User: An arginine on a helix of the archaeal ribonuclease VapC is surrounded by aromatic, acidic and polar side chains from an 80-residue minibinder. How does the rest of the binder meet this site?

Target: MRCLDSTFLIDLLKGDDAAAAKMRELESLGETVSLPAPCLAEVLLGAHFKGGDLLRDTLDVVARLDVLEVDAAVAGEAGRLGAELLRRGQSLPTTDLLIAAATRLSGQVLVTRDTDFARIPGLAIEGY

Starting binder: GSFDMKKELKKVAEKFEKYKKIKEVGESEDYKKLKKEFDEFMEDAKKGKISMATAIIYLNKFRIKLRQISDKIYKEALKQ

In silico complex, binder last:
Amino acid sequence: MRCLDSTFLIDLLKGDDAAAAKMRELESLGETVSLPAPCLAEVLLGAHFKGGDLLRDTLDVVARLDVLEVDAAVAGEAGRLGAELLRRGQSLPTTDLLIAAATRLSGQVLVTRDTDFARIPGLAIEGY
Amino acid sequence: GSFDMKKELKKVAEKFEKYKKIKEVGESEDYKKLKKEFDEFMEDAKKGKISMATAIIYLNKFRIKLRQISDKIYKEALKQ
């Protein structure tokens, strides 16, 4: 199972070659893909703002992805993680903490170019 | 509407043929490279190796890149 971040999905929708190739690679390996709910919100904000073909294509793609929900367990884990990172002077935005917590608790691998996620212990990360 | 992979593949294939008929586009290296990539994608799709999500993503990429090639060549022609 692979989990996409907002930047990866945005790159896909812009026709980025590396993102598109990574998506095909995951499919050839039989991997299903999911999207954390905070990422869905970020991507849909941009899509609704622009409208038109981008909105249509975005809605069609996200309809075929599993969405990882943020429930109280995910929110609690994000809070614990955030406090620990803050004590180390390595704080992350709350959105990134929620993404990381949802991904880790679901046992999935996060597909991202954002190296800040490497600060999170036990989070499996894959580039593209 | 709902995504129909066969129909959308055909639409993009027709776009490639239309752009090929424009001499400056069809002879360009950018077009030839993109066309080769599209032909390889089509072969994988015929083998059932492409999910609906991946098809939406890739066909959108091909539309964007075809438009970019055509726009670049048109812009260069206006400078003449």
């Amino acid at each position: 199972m692979r989990c996409l971040d907002s930047t990866f999905l945005i790159d896909l929708l812009k026709g980025d070659d590396a993102a598109a190739a990574k998506m095909r690679e995951l499919e050839s390996l039989g991997e299903t893909v999911s999207l954390p709910a905070p990422c869905l919100a970020e991507v849909l904000l941009g899509a609704h703002f622009k409208g038109g073909d981008l909105l249509r294509d975005t809605l069609d793609v996200v309809a075929r992805l599993d969405v990882l929900e943020v429930d109280a367990a995910v929110a609690g884990e994000a809070g614990r993680l955030g406090a620990e990172l803050l004590r180390r002077g390595q704080s992350l935005p709350t959105t990134d903490l929620l993404i990381a917590a949802a991904t880790r608790l679901s046992g999935q691998v996060l597909v991202t170019r954002d190296t800040d996620f490497a600060r999170i212990p036990g989070l499996a990360i894959e580039g593209y | 509407g709902s995504f129909d992979m066969k129909k959308e593949l055909k639409k993009v294939a027709e776009k490639f043929e239309k752009y090929k008929k424009i001499k400056e586009v069809g002879e360009s290296e950018d077009y030839k490279k993109l066309k080769k990539e599209f032909d390889e994608f089509m072969e994988d799709a015929k083998k059932g190796k492409i999910s609906m999500a991946t098809a939406i993503i890739y066909l959108n990429k091909f539309r964007i890149k075809l438009r970019q090639i055509s726009d670049k060549i048109y812009k260069e022609a206006l400078k003449q």

Advisor: That arginine is target Arg24. Nearby, the binder's fourth helix rests on target Leu12, Met23 and Val61, in a site that also holds the charged Asp17, Glu27 and Arg64. All structures and binding effects here are computed predictions, not experimental measurements.

User: What does the first trial, D44N, do?

Advisor: Predicted binding is greatly reduced. Binder Asp44, in the third helix, forms a salt bridge with target Arg24, and with asparagine the binder cannot be placed reliably. The amide is similar in size but neutral, which suggests that the charge matters.

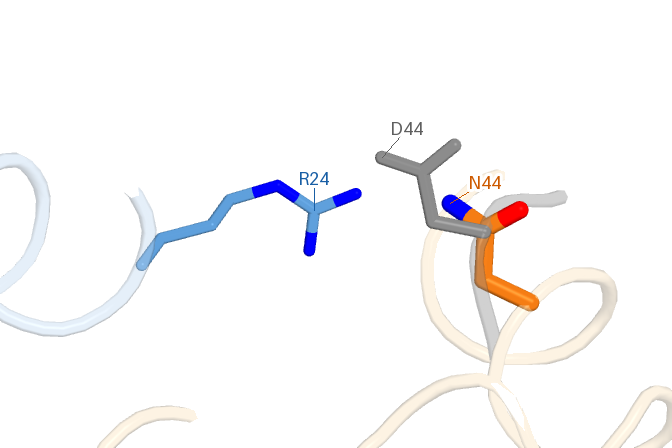
D44N beside target Arg24, with the old side chain gray, the new one orange and the target blue. Here and below, any dashes link polar atoms that lie close in one sampled model; the text goes by what most predictions agree on, which may be fewer bonds.

User: And I50T with I56V?

Advisor: The pair is predicted to bind worse, with an uncertain pose. Binder Ile50, in a loop, only grazes the target, while Ile56 in the fourth helix rests against target Asp60, Val61 and Arg64. Valine may fill that space less well, but either swap could be responsible.

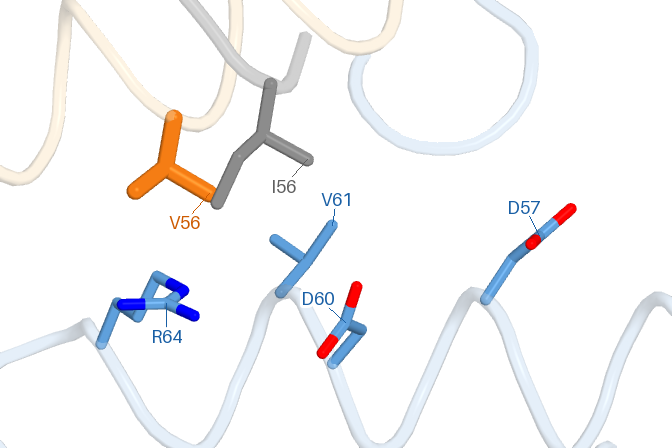
I56V with target Asp57, Asp60, Val61 and Arg64.

User: What about A53G?

Advisor: It is predicted to bind far worse. Binder Ala53 touches target Arg64, and no dependable pose emerges with glycine. Losing the methyl group may both remove that contact and loosen the fourth helix.

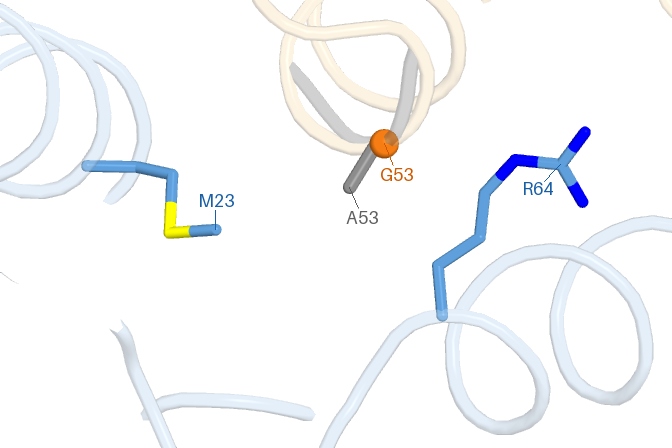
A53G overlaid on the earlier pose, with target Met23 and Arg64.

User: How do D44S and Y58D fare together?

Advisor: Predicted binding is sharply reduced, and the placement is unclear. Binder Tyr58, in the fourth helix, lies against target Ala20 and Arg24 and hydrogen-bonds to the backbone of Ala20 and Ala21. Aspartate lacks its ring and reach, while serine lacks the charge of binder Asp44. Both losses may contribute.

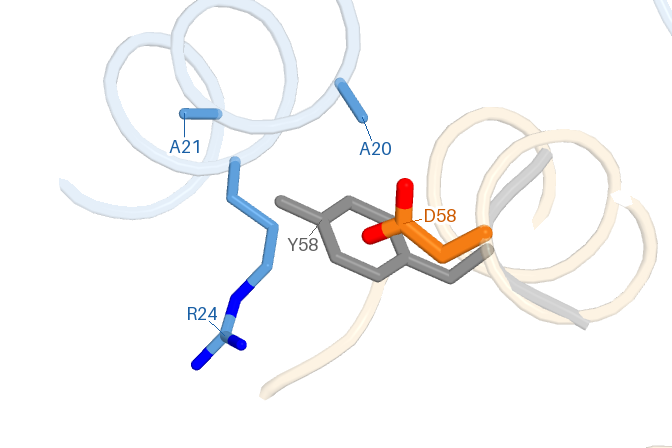
Y58D overlaid on the earlier pose, with target Ala20, Ala21 and Arg24.

User: And F3D with I50N?

Advisor: This variant is predicted to bind much worse and has no trustworthy pose. Both positions are in loops, where binder Phe3 skims target Arg64 and binder Ile50 skims target Arg24 and Glu27. Two hydrophobic side chains turn polar, but such faint contacts do not explain the drop.

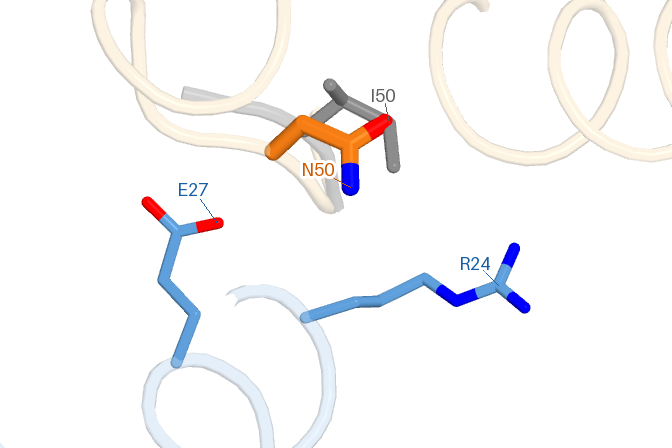
I50N with target Arg24 and Glu27.

User: What comes of M52D with A77P?

Advisor: Predicted binding is improved, so both swaps are carried forward and this design replaces the start as the running best. Binder Asp52, in the fourth helix, keeps methionine's packing against target Arg64 and adds a salt bridge. Binder loop position 77 has no lasting target contact either way. The charge pair is the likelier cause, though it is not isolated.

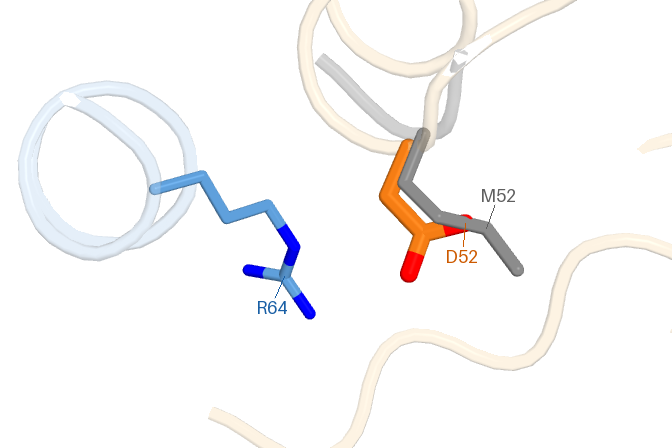
M52D with target Arg64.

User: What about K49Y with S51N?

Advisor: Against the new running best, predicted binding is greatly reduced. In this binder loop, position 49 still brushes target Glu27, and Asn51 keeps serine's hydrogen bonding to it while adding packing. However, binder Ile50 loses its packing against target Arg24, so the bulkier residues may shift the loop.

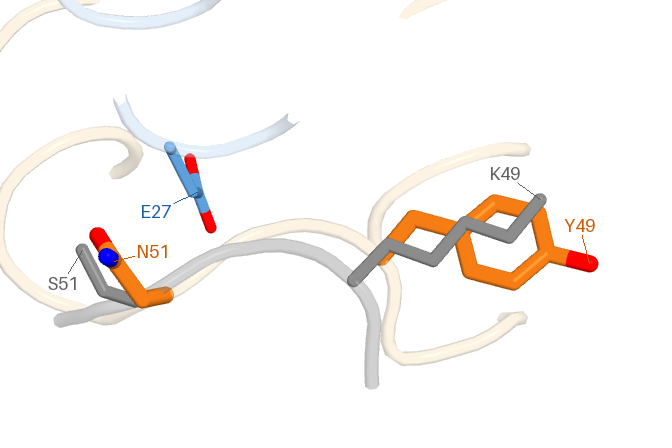
S51N and K49Y with target Glu27.

User: And K65Q?

Advisor: It is predicted to bind worse. Binder Lys65, in the fourth helix, forms a salt bridge with target Asp17. Glutamine instead hydrogen-bonds to that aspartate and the backbone of target Gly15, and binder Glu37 now sits close to the aspartate's like charge. Neutral hydrogen bonds seem a poor substitute for the charge pair.

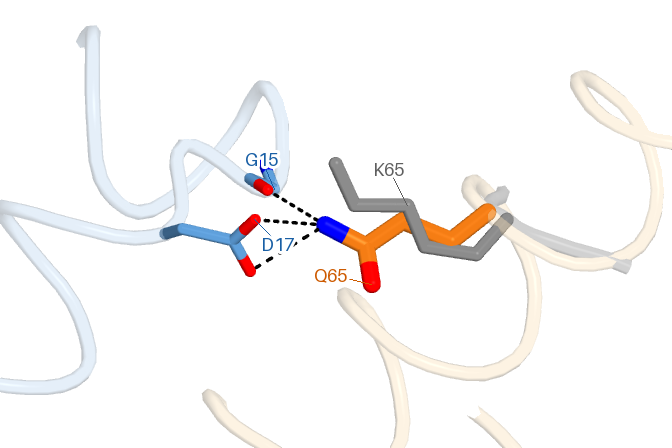
K65Q with target Gly15 and Asp17.

User: How does S2N with I64V do?

Advisor: Predicted binding is strongly reduced. Binder loop position 2 has no consistent target contact before or after. Binder Ile64, in the fourth helix, presses against target Lys14, which the shorter valine hardly reaches, so lost packing is a plausible cause.

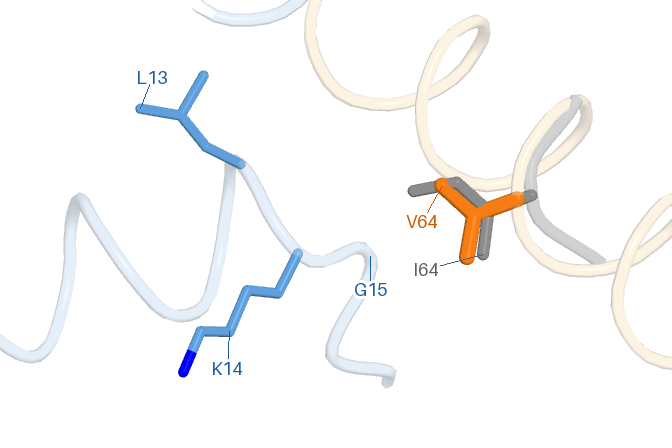
I64V with target Leu13, Lys14 and Gly15.

User: And K49H with D52Y?

Advisor: Together they are predicted to bind worse. Binder His49 grazes target Glu27 as lysine does. Binder Tyr52 still lies against target Arg64 but cannot form the salt bridge, and binder Ile56 loses its packing on that arginine. This fits a preference for an acid at 52 without proving it.

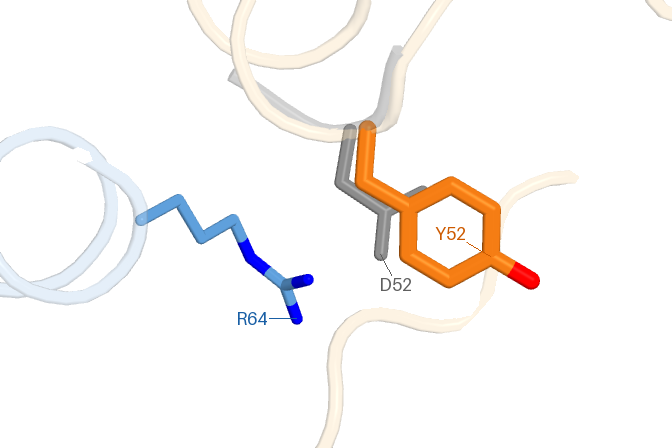
D52Y with target Arg64.

User: What does N60D do?

Advisor: Predicted binding is greatly reduced, with no reliable placement. Binder Asn60, in the fourth helix, hydrogen-bonds to the backbone of target Leu13. Aspartate lacks the amide's hydrogen-bond donor and may also be repelled by target Asp57.

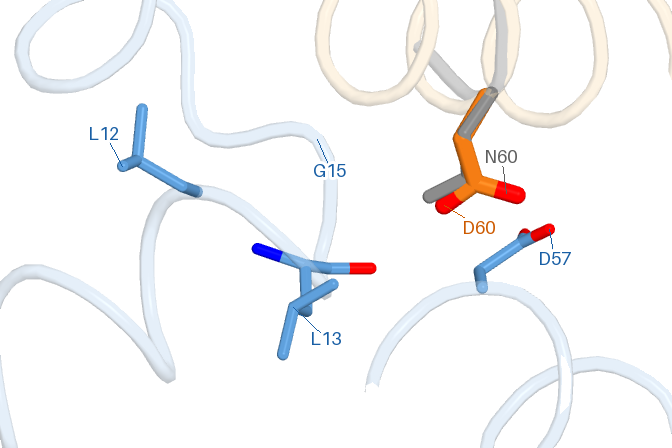
N60D overlaid on the earlier pose, with target Leu12, Leu13, Gly15 and Asp57.

User: And K49T?

Advisor: Predicted binding is essentially unchanged, and the swap is not kept. Threonine, like lysine, only brushes target Glu27, suggesting that this charge contributes little. Binder Asp44 gains packing against target Arg24, to no evident benefit.

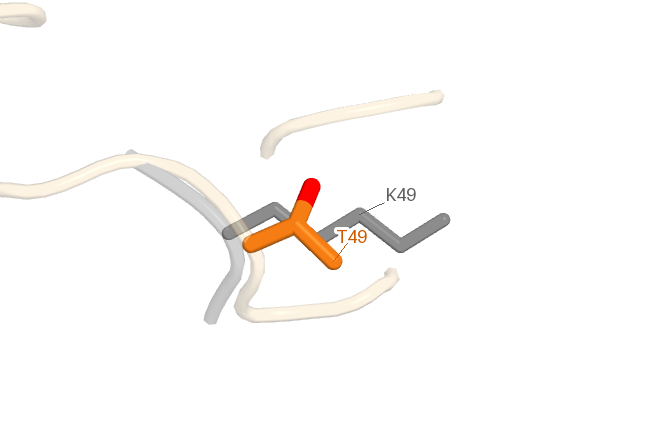
K49T, with no target residue near enough to draw.

User: What about I64V alone?

Advisor: It is predicted to bind far worse. The contact with target Lys14 fades again, so the drop does not require S2N. Isoleucine's extra carbon probably provides the reach needed to pack against that lysine.

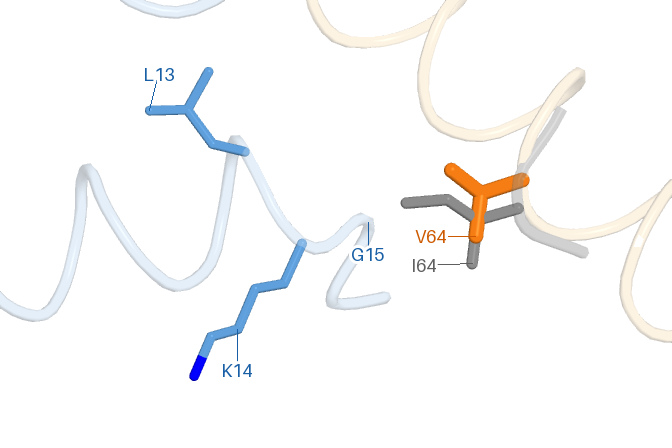
I64V beside target Leu13, Lys14 and Gly15.

User: And K65L?

Advisor: Predicted binding is sharply reduced, and the pose becomes uncertain. Leucine offers target Asp17 neither lysine's salt bridge nor glutamine's hydrogen bond, which may be why it fares worst of the three.

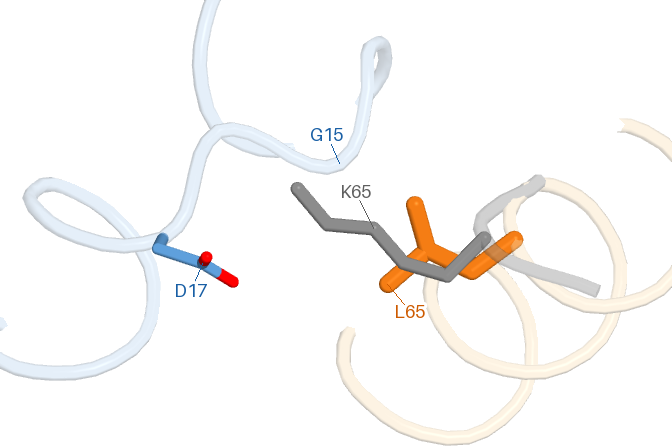
K65L with target Gly15 and Asp17.

User: How about G1Y with F3L?

Advisor: This pair is predicted to bind worse. The binder's opening loop gives up light contacts with target Asp60 and Arg64. Binder Asp52 also loses its packing and salt bridge with that arginine, and binder Glu37 nears the like-charged target Asp17, so the cost may be indirect.

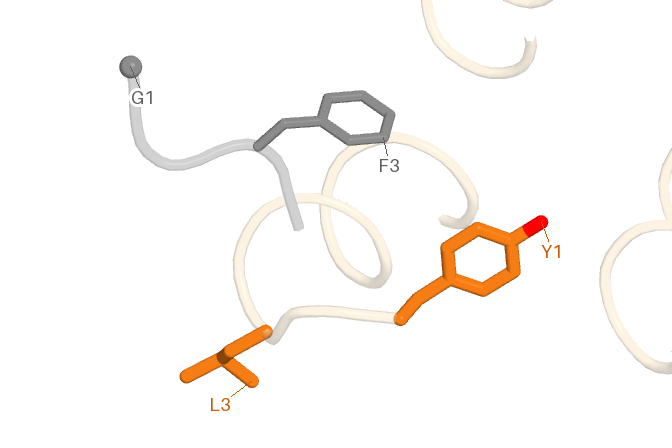
G1Y and F3L, with the old binder overlaid on the new pose and no target residue near enough to draw.

User: What does N60R do?

Advisor: Predicted binding is greatly improved, and the swap joins the running best. Binder Arg60 keeps the hydrogen bond to the backbone of target Leu13, lies along target Leu13, Leu54 and Asp57, and forms a salt bridge with Asp57. Binder Ile56 also gains contact with that aspartate. A long chain with a positive tip seems to suit this mix of leucines and acid, consistent with the opposite result for N60D.

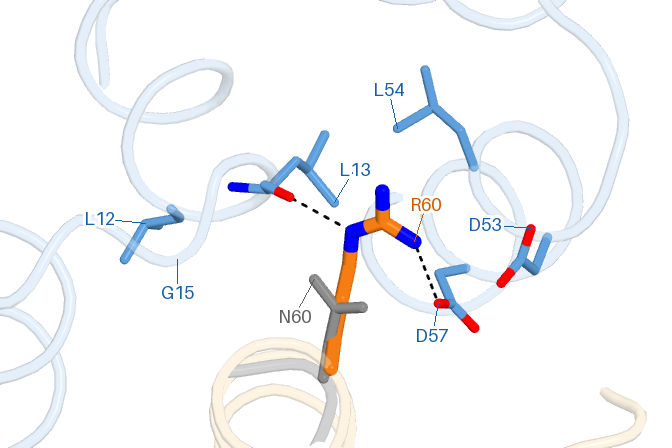
N60R with target Leu12, Leu13, Gly15, Asp53, Leu54 and Asp57.

User: And K20E?

Advisor: Predicted binding stays about the same, so the running best stands. Binder position 20, in the first helix, makes no sustained target contact with either charge, which probably explains the tolerance.

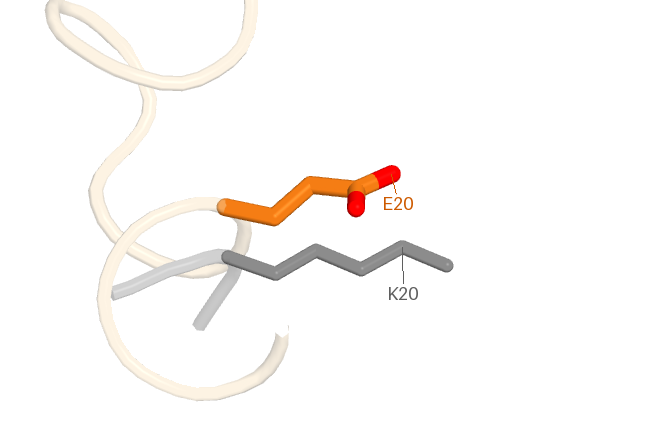
K20E, with no target residue near enough to draw.

User: What about G1S with A53L?

Advisor: They leave predicted binding roughly unchanged and are not kept. Binder position 1 still grazes target Arg64. Binder Leu53 reaches target Met23 and Val61 as well as Arg64, and binder Ile57 gains contact with target Ala20. But binder Ile56 loses its packing against target Asp57 and Val61, so gains and losses may cancel.

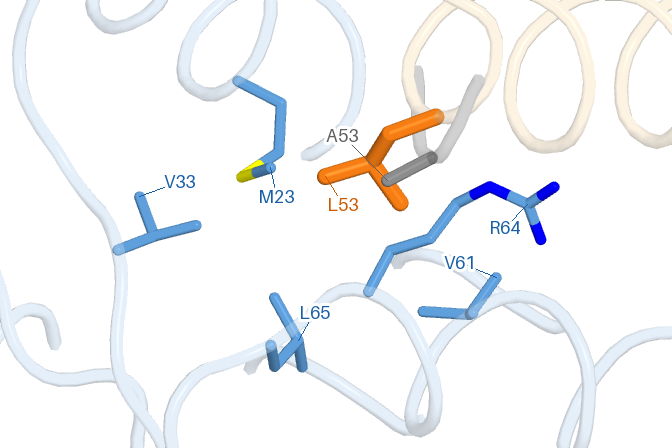
A53L with target Met23, Val33, Val61, Arg64 and Leu65.

User: And F41L with S51K?

Advisor: Predicted binding is about level, and neither swap is retained. Binder position 41, in the third helix, only skims target Arg24 either way. Binder Lys51 keeps the backbone hydrogen bond to target Glu27 and trades serine's side-chain bond for packing. Binder Thr54 and Ile56 lose packing against target Arg24 and Asp57 respectively, at no apparent net cost.

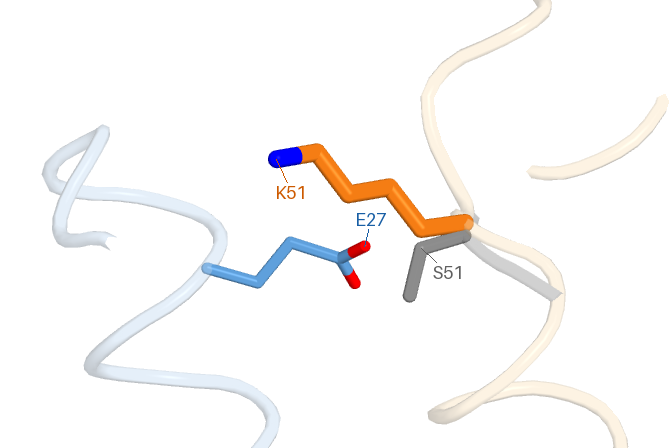
S51K with target Glu27.

User: Which design is best overall?

Advisor: The one carrying M52D, N60R and A77P. It is predicted to bind far better than the start, with a confidently modelled interface.

Final binder: GSFDMKKELKKVAEKFEKYKKIKEVGESEDYKKLKKEFDEFMEDAKKGKISDATAIIYLRKFRIKLRQISDKIYKEPLKQ

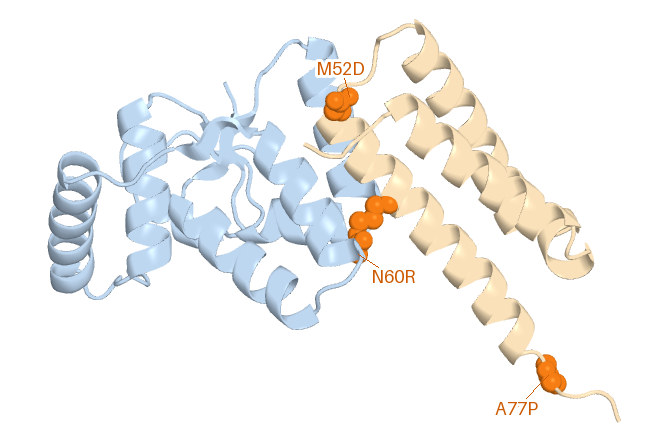
The final complex, with the target pale blue, the binder pale orange and the side chains changed by M52D, N60R and A77P as orange spheres.

User: So what does this target want from a binder?

Advisor: The predictions favor a snugly packed helix surrounded by complementary charges. On the binder, that means acids at 44 and probably 52, facing target Arg24 and Arg64, an arginine at 60 reaching target Asp57, and a lysine at 65 facing target Asp17. Binder Lys61 and Arg63 also form modelled salt bridges, though no trial probes them.

Modelled packing comes from binder Ile56, Ile57, Tyr58 and Ile64, with the clearest evidence for Ile64. Binder position 53 accepts alanine or, alongside G1S, leucine, while Ser51 and Thr54 supply hydrogen bonds to target Glu27.

The predictions argue against neutralizing binder position 44 or 65, placing aspartate at 60 or glycine at 53, and shortening the isoleucine at 64.